The target is citrate lyase subunit beta from Enterobacteriaceae: MNPRQIELLHQAYSPTRKEVEHAYEVIAAAEEAESRGLGVVSLNGKMIDGPIIDHARKVVALSASGIRD

The starting antibody Fv, with heavy (HC) and light (LC) chains each numbered sequentially, is: VH: EVQLVESGGGLIQPGGSLRLSCAASGLNLDKLILHWVRQAPGKGLEWVSVLFDENIIHYADSVKGRFTISRNNSKNTLYLQMNSLRAEDTAIYYCARGANGEFISWGQGTLVTVSS VL: DIQMTQSPSSVSASVGDRVTITCRASQGIEKKLAWYQQKPGKAPQLLIYAADNLASGVPPRFSGSGSGTDFTLTITSLQPEDFASYYCQQEYDYRSRTFGGGTKVEIK

Predicted complex (target, then binder):
């Protein structure tokens, strides 16, 4: 894959600003639960599992390469 | 436990500038979502600003163009630079930790008084 | 911005009374509403999140209800330590966090 194809793929997969904001909220909920010694992360009355938290961290990491408005 | 301590409030004349600080402890700042929320004497709560990261920042309409939120991760401190201050900016300014749209931790507040 | 209209602005009540506070959003916000308690001279504290979930350590005499635009906070047996101001806040729009105007609960 050439450099231009890589850049186009990054633009196509870049998270939206709203998705990054939500991802930060998921991560913040997980950090709060951990700091309180809770075994479960809850967000707006819903349980959040490890895969959801892992996805949120990936969304934030992707945002370093660009954010779609 | 995450603790938040505001400082930098004081008496200032209209048109002046002031910088508030919010020192965080218990967790690194890059893992926190911090907001500024203010409360005029005898009045209700008014949201002012949020910083998600250096590229994702929001302000209330009443302060846009005059206030700037920022942070220094090495000092674990959030800032609010307030310029062109007005009498209606008089308030206790709270630093608040956001999670999932709500404010789960608050500092004690620092008083800003804007009067001639 | 989502406007939050809170009522009443104040209420005087006796220990043991049932107190009801309402909050109306200018648009549907699902169940994305928080309630805060603020005692005189203190910072606010989270009381209820997602309309009807009690925050950690909150006594069961507090409850929340509602969805969409209309929300209620109820204290079923008012205690002296419940003398405070109460605020609703919408959790729906991460870009601006609007509060209701507040309700001051005074003990007779």
């Amino acid at each position: 894959m050439n450099p231009r194809q890589i850049e186009l793929l990054h633009q196509a997969y870049s998270p939206t600003r709203k998705e990054v904001e939500h991802a930060y909220e998921v991560i913040a909920a997980a950090e709060e639960a951990e700091s309180r010694g809770l075994g479960v992360v809850s967000l707006n009355g819903k349980m959040i599992d490890g895969p959801i938290i892992d996805h949120a961290r990936k969304v934030v990491a992707l945002s370093a390469s660009g954010i779609r408005d | 436990e995450v603790q938040l301590v505001e400082s930098g409030g004081g008496l200032i004349q209209p048109g002046g500038s002031l910088r508030l600080s919010c020192a965080a402890s218990g967790l690194n700042l890059d893992k926190l979502i911090l907001h500024w929320v203010r409360q005029a004497p005898g009045k209700g709560l008014e949201w002012v600003s949020v910083l998600f990261d250096e590229n994702i920042i929001h302000y209330a309409d009443s302060v846009k163009g005059r206030f700037t939120i920022s942070r220094n991760n090495s000092k674990n401190t959030l800032y609010l630079q307030m310029n062109s201050l007005r009498a209606e900016d008089t308030a206790i300014y709270y630093c608040a930790r956001g999670a999932n749209g709500e404010f789960i931790s608050w500092g004690q507040g620092t008083l800003v008084t804007v009067s001639s | 911005d989502i406007q939050m209209t809170q009522s009443p602005s104040s209420v005087s009540a006796s220990v043991g009374d049932r107190v009801t506070i309402t909050c109306r959003a200018s648009q549907g916000i699902e169940k994305k509403l928080a309630w805060y308690q603020q005692k005189p001279g203190k910072a606010p504290q989270l009381l209820i999140y997602a309309a009807d979930n009690l925050a950690s350590g909150v006594p069961p005499r507090f409850s929340g209800s509602g969805s969409g635009t209309d929300f209620t906070l109820t204290i079923t047996s008012l205690q002296p330590e419940d003398f405070a101001s109460y605020y609703c806040q919408q959790e729906y729009d991460y870009r601006s966090r609007t509060f209701g105007g507040g309700t001051k609960v005074e003990i007779k």

All structures here come from modelling, and their effects on binding are predicted rather than measured.

Problem: What follows from changing HC asparagine 55 to arginine and HC glycine 101 to tyrosine?

Solution: Predicted affinity is higher, and this variant becomes the working design. In CDR-H2, HC Arg55 keeps the backbone hydrogen bond to target Arg17 and reaches further, bonding to target Ser63 and resting against Ile67. In CDR-H3, HC Tyr101 retains the backbone bond to target Glu25, packs against Glu25 and His22, and hydrogen-bonds to His22. Either larger side chain could supply the gain.

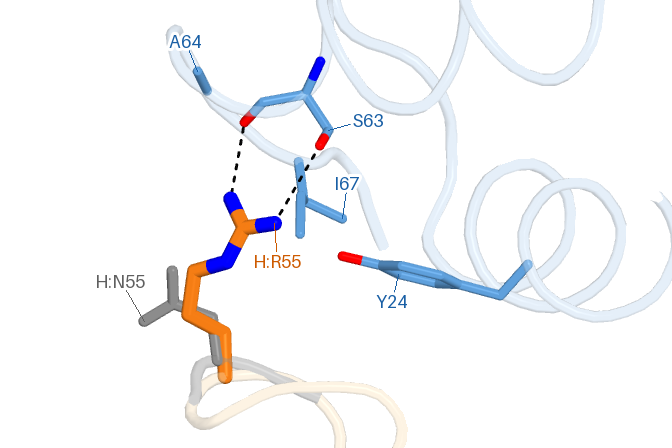
HC asparagine 55 to arginine, with the old side chain gray, the new one orange and target Tyr24, Ser63, Ala64 and Ile67 blue. Dashes in these pictures mark polar contacts in a single prediction; the text goes by what most predictions agree on, which may be fewer bonds.

Problem: How does the design respond to HC asparagine 100 to phenylalanine with LC tyrosine 94 to serine?

Solution: The modelled interaction gets stronger, so both edits are kept. HC Phe100 trades contacts with the target's loop residues Ser42 and Leu43 for packing on its helix at Glu25, Val26 and Ala29, a partly nonpolar patch suited to a ring. LC Ser94, in CDR-L3, gives up tyrosine's packing but still hydrogen-bonds to target Glu21.

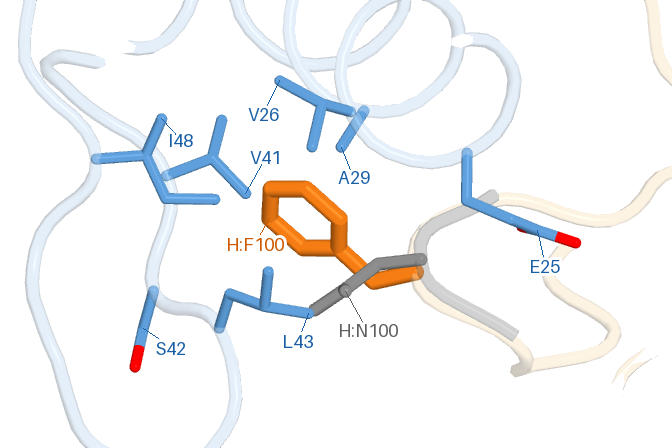
HC asparagine 100 to phenylalanine, beside target Glu25, Val26, Ala29 and Leu43.

Problem: What about HC aspartate 53 to tyrosine with LC tyrosine 49 to tryptophan?

Solution: This is a far poorer predicted binder, with no reliable pose. HC Asp53 normally packs against and hydrogen-bonds to target Tyr24, while framework residue LC Tyr49 has no steady contact. Losing a compact partner for the target's tyrosine hydroxyl is one possible cause.

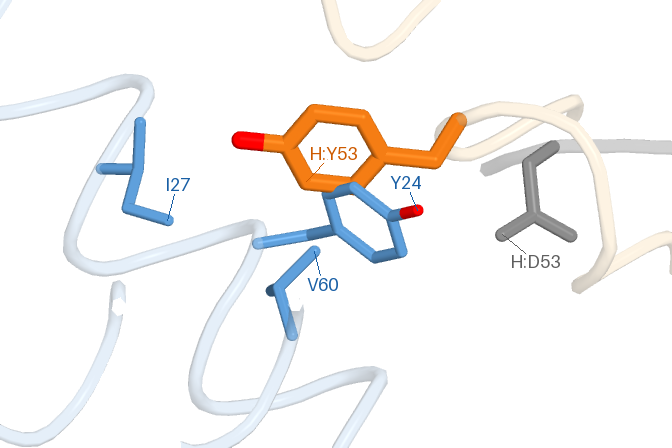
HC aspartate 53 to tyrosine, overlaid on the earlier pose near target Tyr24.

Problem: What comes of HC arginine 97 to alanine plus HC phenylalanine 100 to glutamate?

Solution: Predicted affinity is much lower, and the binder cannot be placed with confidence. Alanine cannot form HC Arg97's salt bridge to target Glu32, and glutamate brings negative charge to a position beside target Glu25. Both plausibly suit this acidic helix poorly.

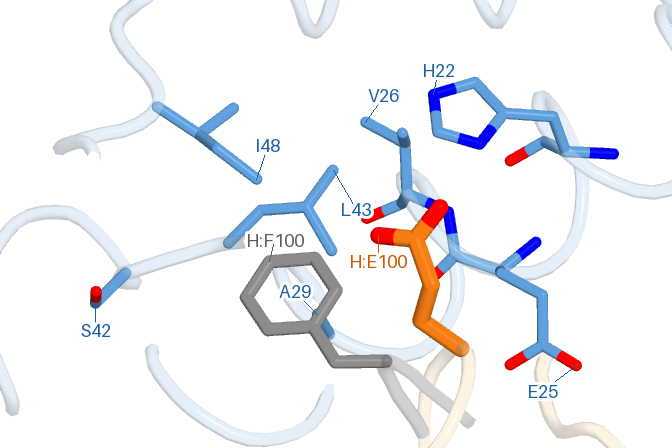
HC phenylalanine 100 to glutamate, overlaid on the earlier pose near target Glu25 and Val26.

Problem: How do HC histidine 58 to serine and HC phenylalanine 100 to asparagine fare together?

Solution: The modelled interaction gets much weaker. Short HC Ser58 loses histidine's hydrogen bond to target Glu21. HC Asn100 touches target Leu43 instead of the helix, and HC residues 100 and 101 both lose their backbone bonds to target Glu25. Neither edit can be blamed alone.

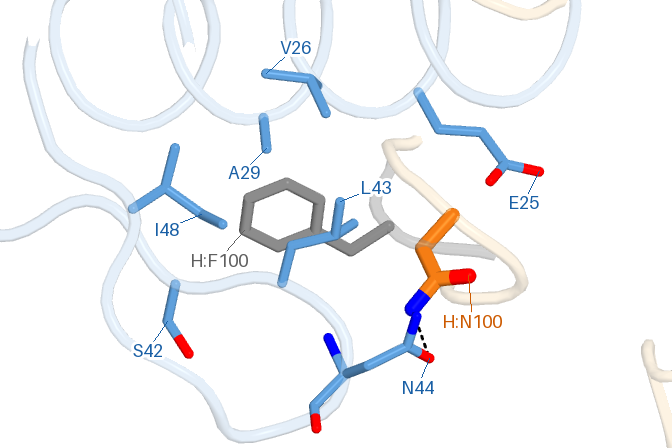
HC phenylalanine 100 to asparagine, with target Glu25, Ala29 and Leu43.

Problem: What happens with HC glycine 98 to glutamine and HC phenylalanine 100 to arginine?

Solution: A much poorer predicted binder results, in a different pose. HC Gln98 grazes target Val40, where glycine lay near the target's Glu25 and Ala28, and HC Arg100 leaves the helix for target Gly37 and Gly39. The long side chains may not fit the earlier arrangement.

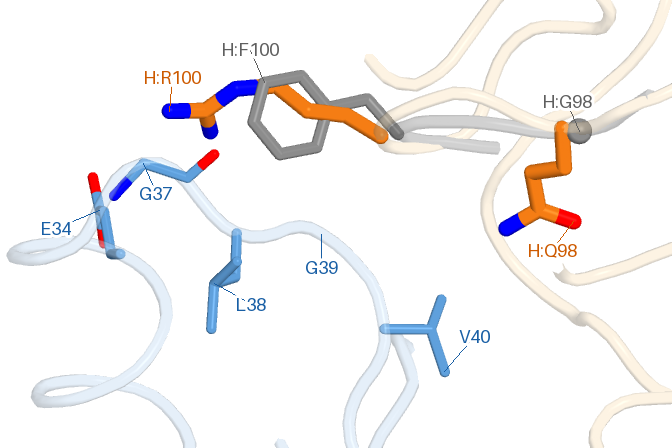
HC glycine 98 to glutamine and phenylalanine 100 to arginine near target Gly37, Gly39 and Val40, with the old binder overlaid on the new pose.

Problem: What is the effect of HC histidine 58 to aspartate with HC tyrosine 101 to glycine?

Solution: Predicted affinity is lower. HC Asp58 gains a salt bridge to target Arg17, but puts a like charge beside target Glu21, histidine's former partner. HC Gly101 keeps the backbone bond to target Glu25 while losing all the ring's contacts. Repulsion and lost packing may outweigh the new bridge.

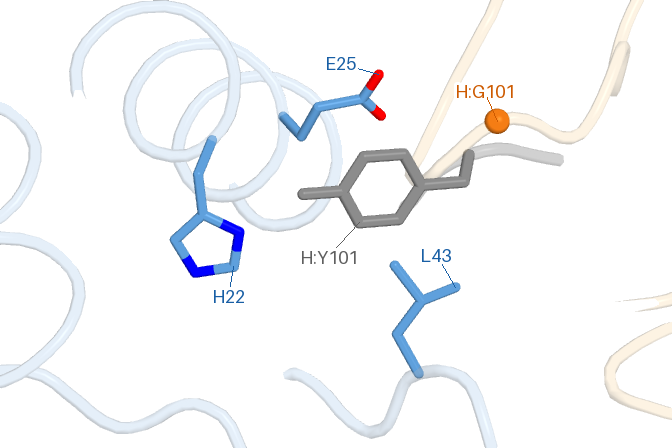
HC tyrosine 101 to glycine, beside target His22, Glu25 and Leu43.

Problem: Where do HC tyrosine 101 to phenylalanine and LC serine 94 to asparagine lead?

Solution: The modelled interaction gets weaker, and the pose shifts. Lacking the hydroxyl, HC Phe101 makes no bond to target His22 and lies against target Asn44 instead. LC Asn94 still bonds to target Glu21, but HC Arg55 loses its contacts with target Arg17 and Ile67, so the disturbance spreads beyond the edited loops.

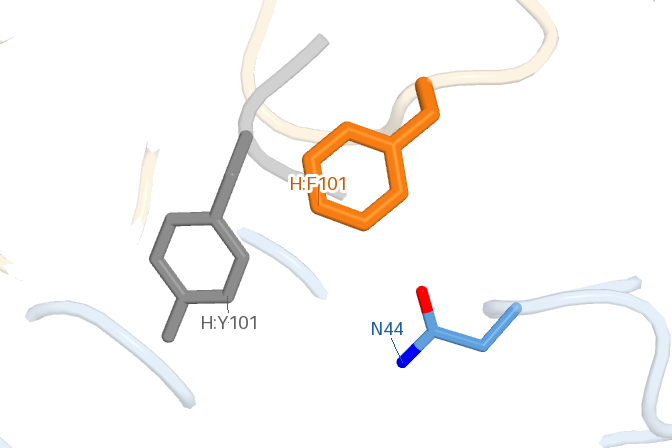
HC tyrosine 101 to phenylalanine near target Asn44, with the old binder overlaid on the new pose.

Problem: What do HC alanine 99 to proline and LC alanine 50 to valine do?

Solution: They make a far poorer predicted binder. HC Pro99 loses alanine's packing on target Ala28 and Ala29, and neighbouring HC Phe100 loses its backbone bond to target Glu25, perhaps because proline constrains the loop. LC Val50, in CDR-L2, gains contact with target Asn44 without rescuing the variant.

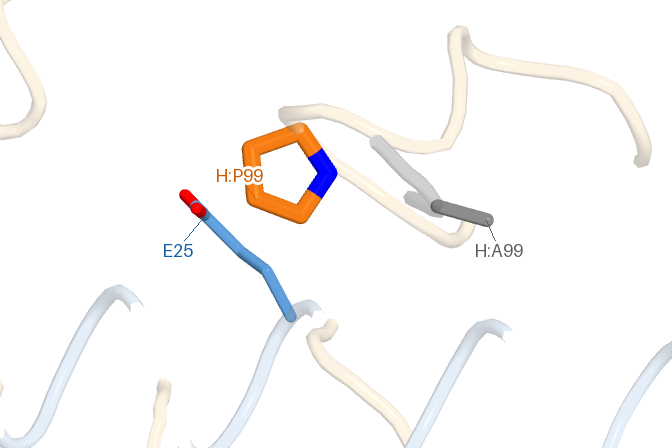
HC alanine 99 to proline near target Glu25, with the old binder overlaid on the new pose.

Problem: How does a variant with HC phenylalanine 52 to lysine and HC isoleucine 56 to leucine compare?

Solution: Its predicted affinity is far lower, and no dependable pose emerges. In the working design, HC Phe52 lies across target Glu21, Tyr24 and Glu25, while HC Ile56 fits against target Arg17, Val20, Glu21 and Ile67. Although lysine complements the nearby acids, ring shape or isoleucine's branching may matter more.

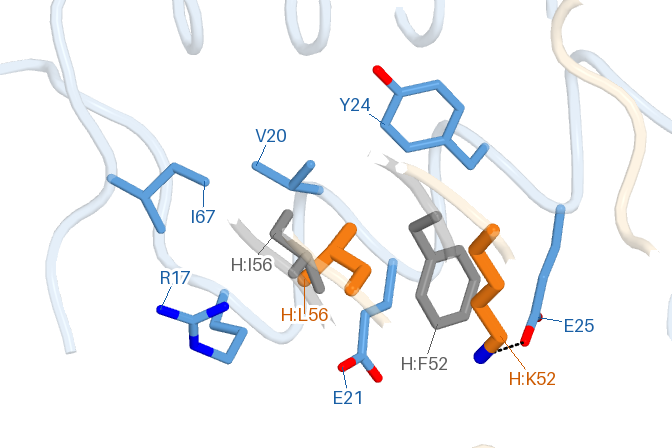
HC phenylalanine 52 to lysine and isoleucine 56 to leucine, with target Val20, Glu21 and Tyr24.

Problem: And HC isoleucine 56 to phenylalanine with HC alanine 99 to leucine?

Solution: The modelled interaction becomes far weaker. Both residues keep their partners, and HC Leu99 adds target Glu32. Elsewhere, HC Arg55, Tyr101 and Ile104 lose packing on target Ile67, His22 and Glu32, respectively. The added bulk may displace neighbours.

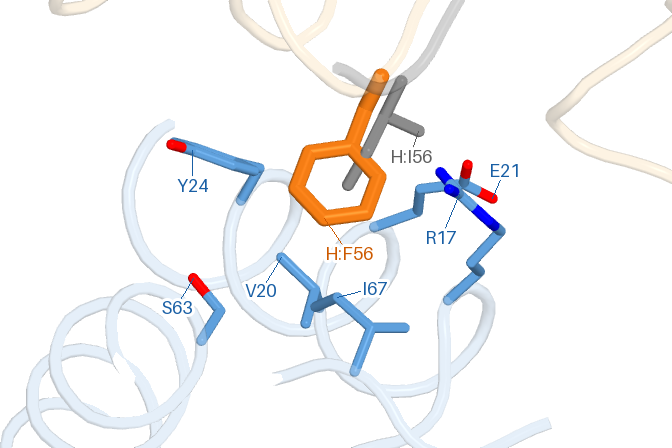
HC isoleucine 56 to phenylalanine, among target Arg17, Val20, Glu21 and Ile67.

Problem: What results from HC aspartate 53 to phenylalanine and HC alanine 99 to serine?

Solution: Predicted affinity is much lower, with no trustworthy pose to inspect. Phenylalanine cannot reproduce aspartate's hydrogen bond to target Tyr24, and serine adds a polar group where a methyl meets target Ala28 and Ala29. Either could be responsible.

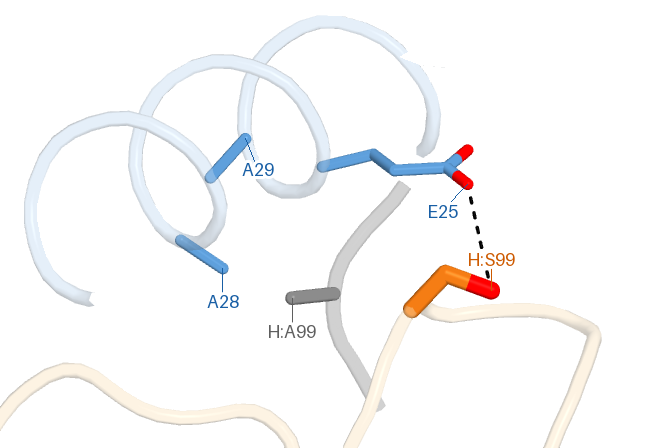
HC alanine 99 to serine, beside target Glu25, Ala28 and Ala29.

Problem: What if the edits are HC arginine 97 to isoleucine and LC tyrosine 49 to phenylalanine?

Solution: The variant is a much poorer predicted binder, and its placement is uncertain. Since LC Tyr49 has no consistent target contact, the likelier cause is removing HC Arg97's salt bridge to target Glu32, though that edit is not tested alone.

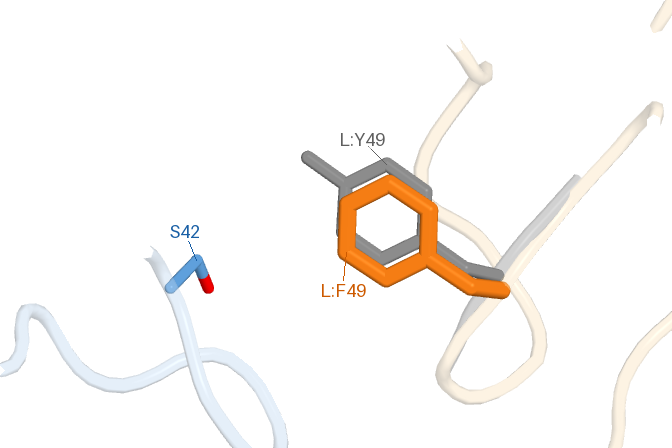
LC tyrosine 49 to phenylalanine, overlaid on the earlier pose near target Ser42.

Problem: How do HC arginine 55 to serine and HC phenylalanine 100 to isoleucine affect the design?

Solution: A much weaker modelled interaction follows. HC Ser55 loses arginine's hold on target Arg17, Ser63 and Ile67. As the pose shifts, HC Ile100 slides along the helix to target Ala28, Ala29 and Glu32, giving up the backbone bond to Glu25. New packing by HC Phe103 does not compensate.

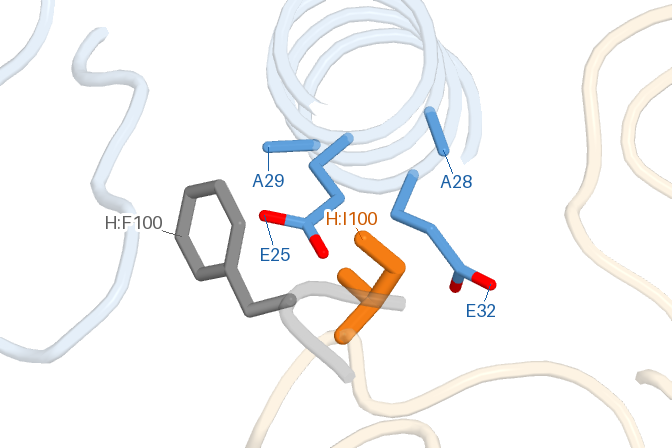
HC phenylalanine 100 to isoleucine near target Ala28, Ala29 and Glu32, with the old binder overlaid on the new pose.

Problem: What does HC aspartate 53 to glutamate bring when paired with LC tyrosine 49 to leucine?

Solution: Predicted affinity is far lower, and the model finds no convincing pose. Glutamate preserves the charge but is longer, so the contact with target Tyr24 may need an exact reach. The LC framework edit could also contribute indirectly.

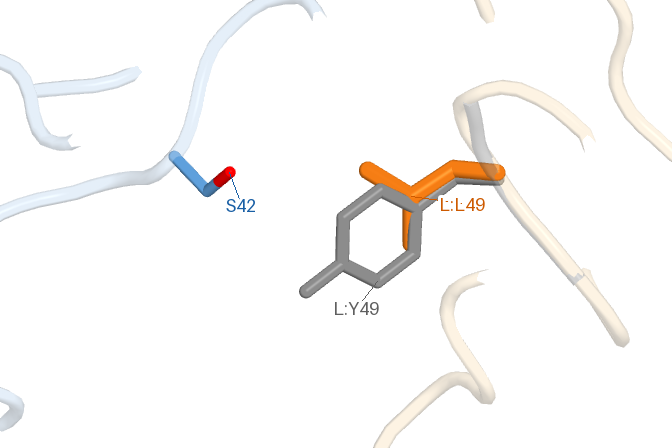
LC tyrosine 49 to leucine, overlaid on the earlier pose near target Ser42.

Problem: What happens when HC phenylalanine 100 to asparagine accompanies LC arginine 95 to glutamate?

Solution: This is a better predicted binder and becomes the working design. Where LC Arg95 only brushes target Glu21, LC Glu95 forms a salt bridge with target Lys18. The pose shifts: HC Asn100 leaves the helix, packs on target Leu43 and makes a backbone-to-backbone hydrogen bond with target Asn44. HC Tyr101 loses its bond to target His22 but covers Ala28 and Ala29, and HC Phe103 meets target Glu32. The same asparagine edit fares poorly alongside HC Ser58, so the accompanying edit appears to matter.

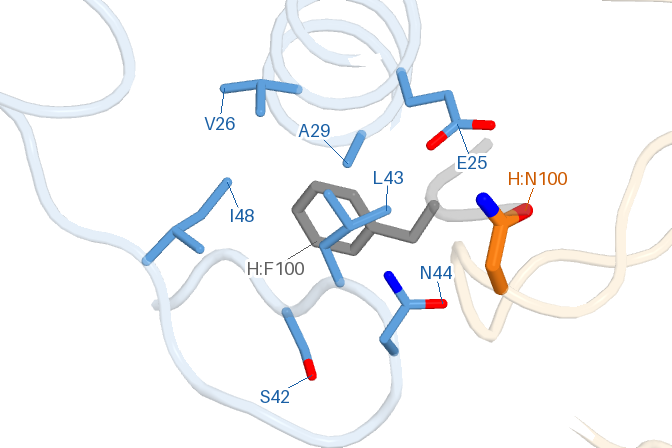
HC phenylalanine 100 to asparagine, beside target Glu25, Leu43 and Asn44.

Problem: What follows from LC lysine 32 to arginine with LC asparagine 53 to leucine?

Solution: The modelled interaction gets far weaker. Before and after, these CDR-L1 and CDR-L2 positions only skim target Asn44 and Gly45, respectively. HC Asn100 loses its backbone bond to target Asn44, but the contacts do little else to explain so large a drop.

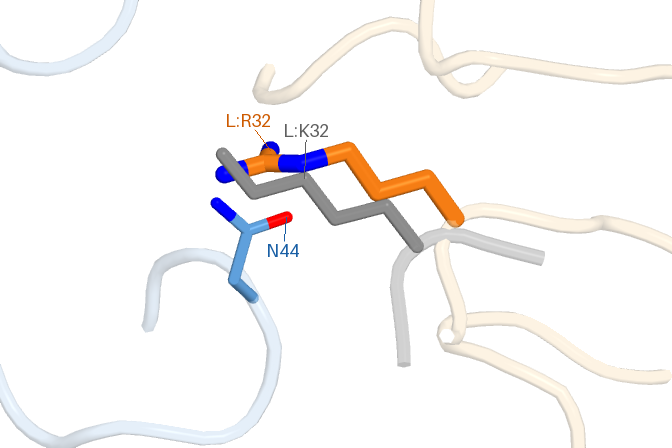
LC lysine 32 to arginine, next to target Asn44.

Problem: How do HC aspartate 53 to asparagine and HC glycine 98 to serine turn out?

Solution: Predicted affinity is lower, so the working design stands. HC Asn53 preserves the contacts with target Tyr24, and HC Ser98 adds a hydrogen bond to target Glu25 where glycine makes none. However, HC Arg55 loses a bond to target Ser63 and its packing on Ile67, and HC Asn100 loses its bond to target Asn44. These losses may outweigh the gains.

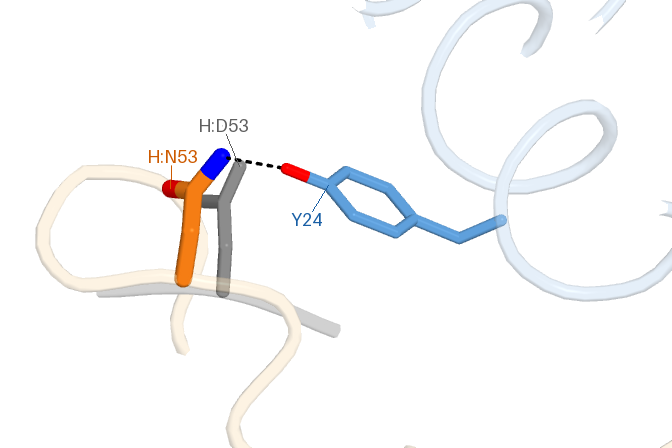
HC aspartate 53 to asparagine, next to target Tyr24.

The best design overall, a far better predicted binder than the start, has a confidently modelled interface. It carries HC asparagine 55 to arginine, HC glycine 101 to tyrosine, LC tyrosine 94 to serine and LC arginine 95 to glutamate, with HC Asn100 restored: VH: EVQLVESGGGLIQPGGSLRLSCAASGLNLDKLILHWVRQAPGKGLEWVSVLFDERIIHYADSVKGRFTISRNNSKNTLYLQMNSLRAEDTAIYYCARGANYEFISWGQGTLVTVSS VL: DIQMTQSPSSVSASVGDRVTITCRASQGIEKKLAWYQQKPGKAPQLLIYAADNLASGVPPRFSGSGSGTDFTLTITSLQPEDFASYYCQQEYDSESRTFGGGTKVEIK

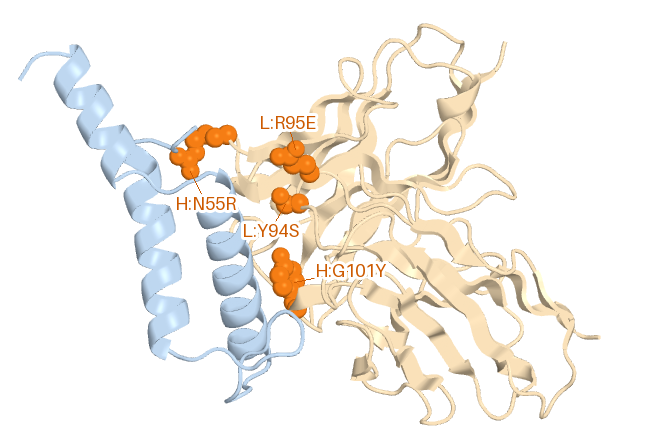
The final complex, with the target pale blue, the binder pale orange and side chains that differ from the start as orange spheres.

For this target, the predictions favor close packing along its acidic helix, with matched polar partners around it. HC Ile33, Phe52, Ile56 and Tyr101 supply branched and aromatic surfaces over the stretch from target Arg17 to Ala29. Positive HC Arg97 and LC Arg97 pair with target Glu32 and Glu25, respectively, while negative LC Glu95 meets target Lys18. Hydrogen bonds run from short HC Asp53 to target Tyr24, from HC His58 and LC Ser94 to target Glu21, and from long HC Arg55 to target Ser63. Depending on the other edits, HC position 100 can offer a ring to the helix or an asparagine to the target's nearby loop.

Because the edits come in pairs, lessons about single positions remain inferences. Still, the predictions disfavor enlarging HC Asp53, Gly98 or Ala99, reshaping HC Phe52 or Ile56, placing a charge at HC position 100, and removing the polar groups of HC Arg55, His58, Arg97 or Tyr101.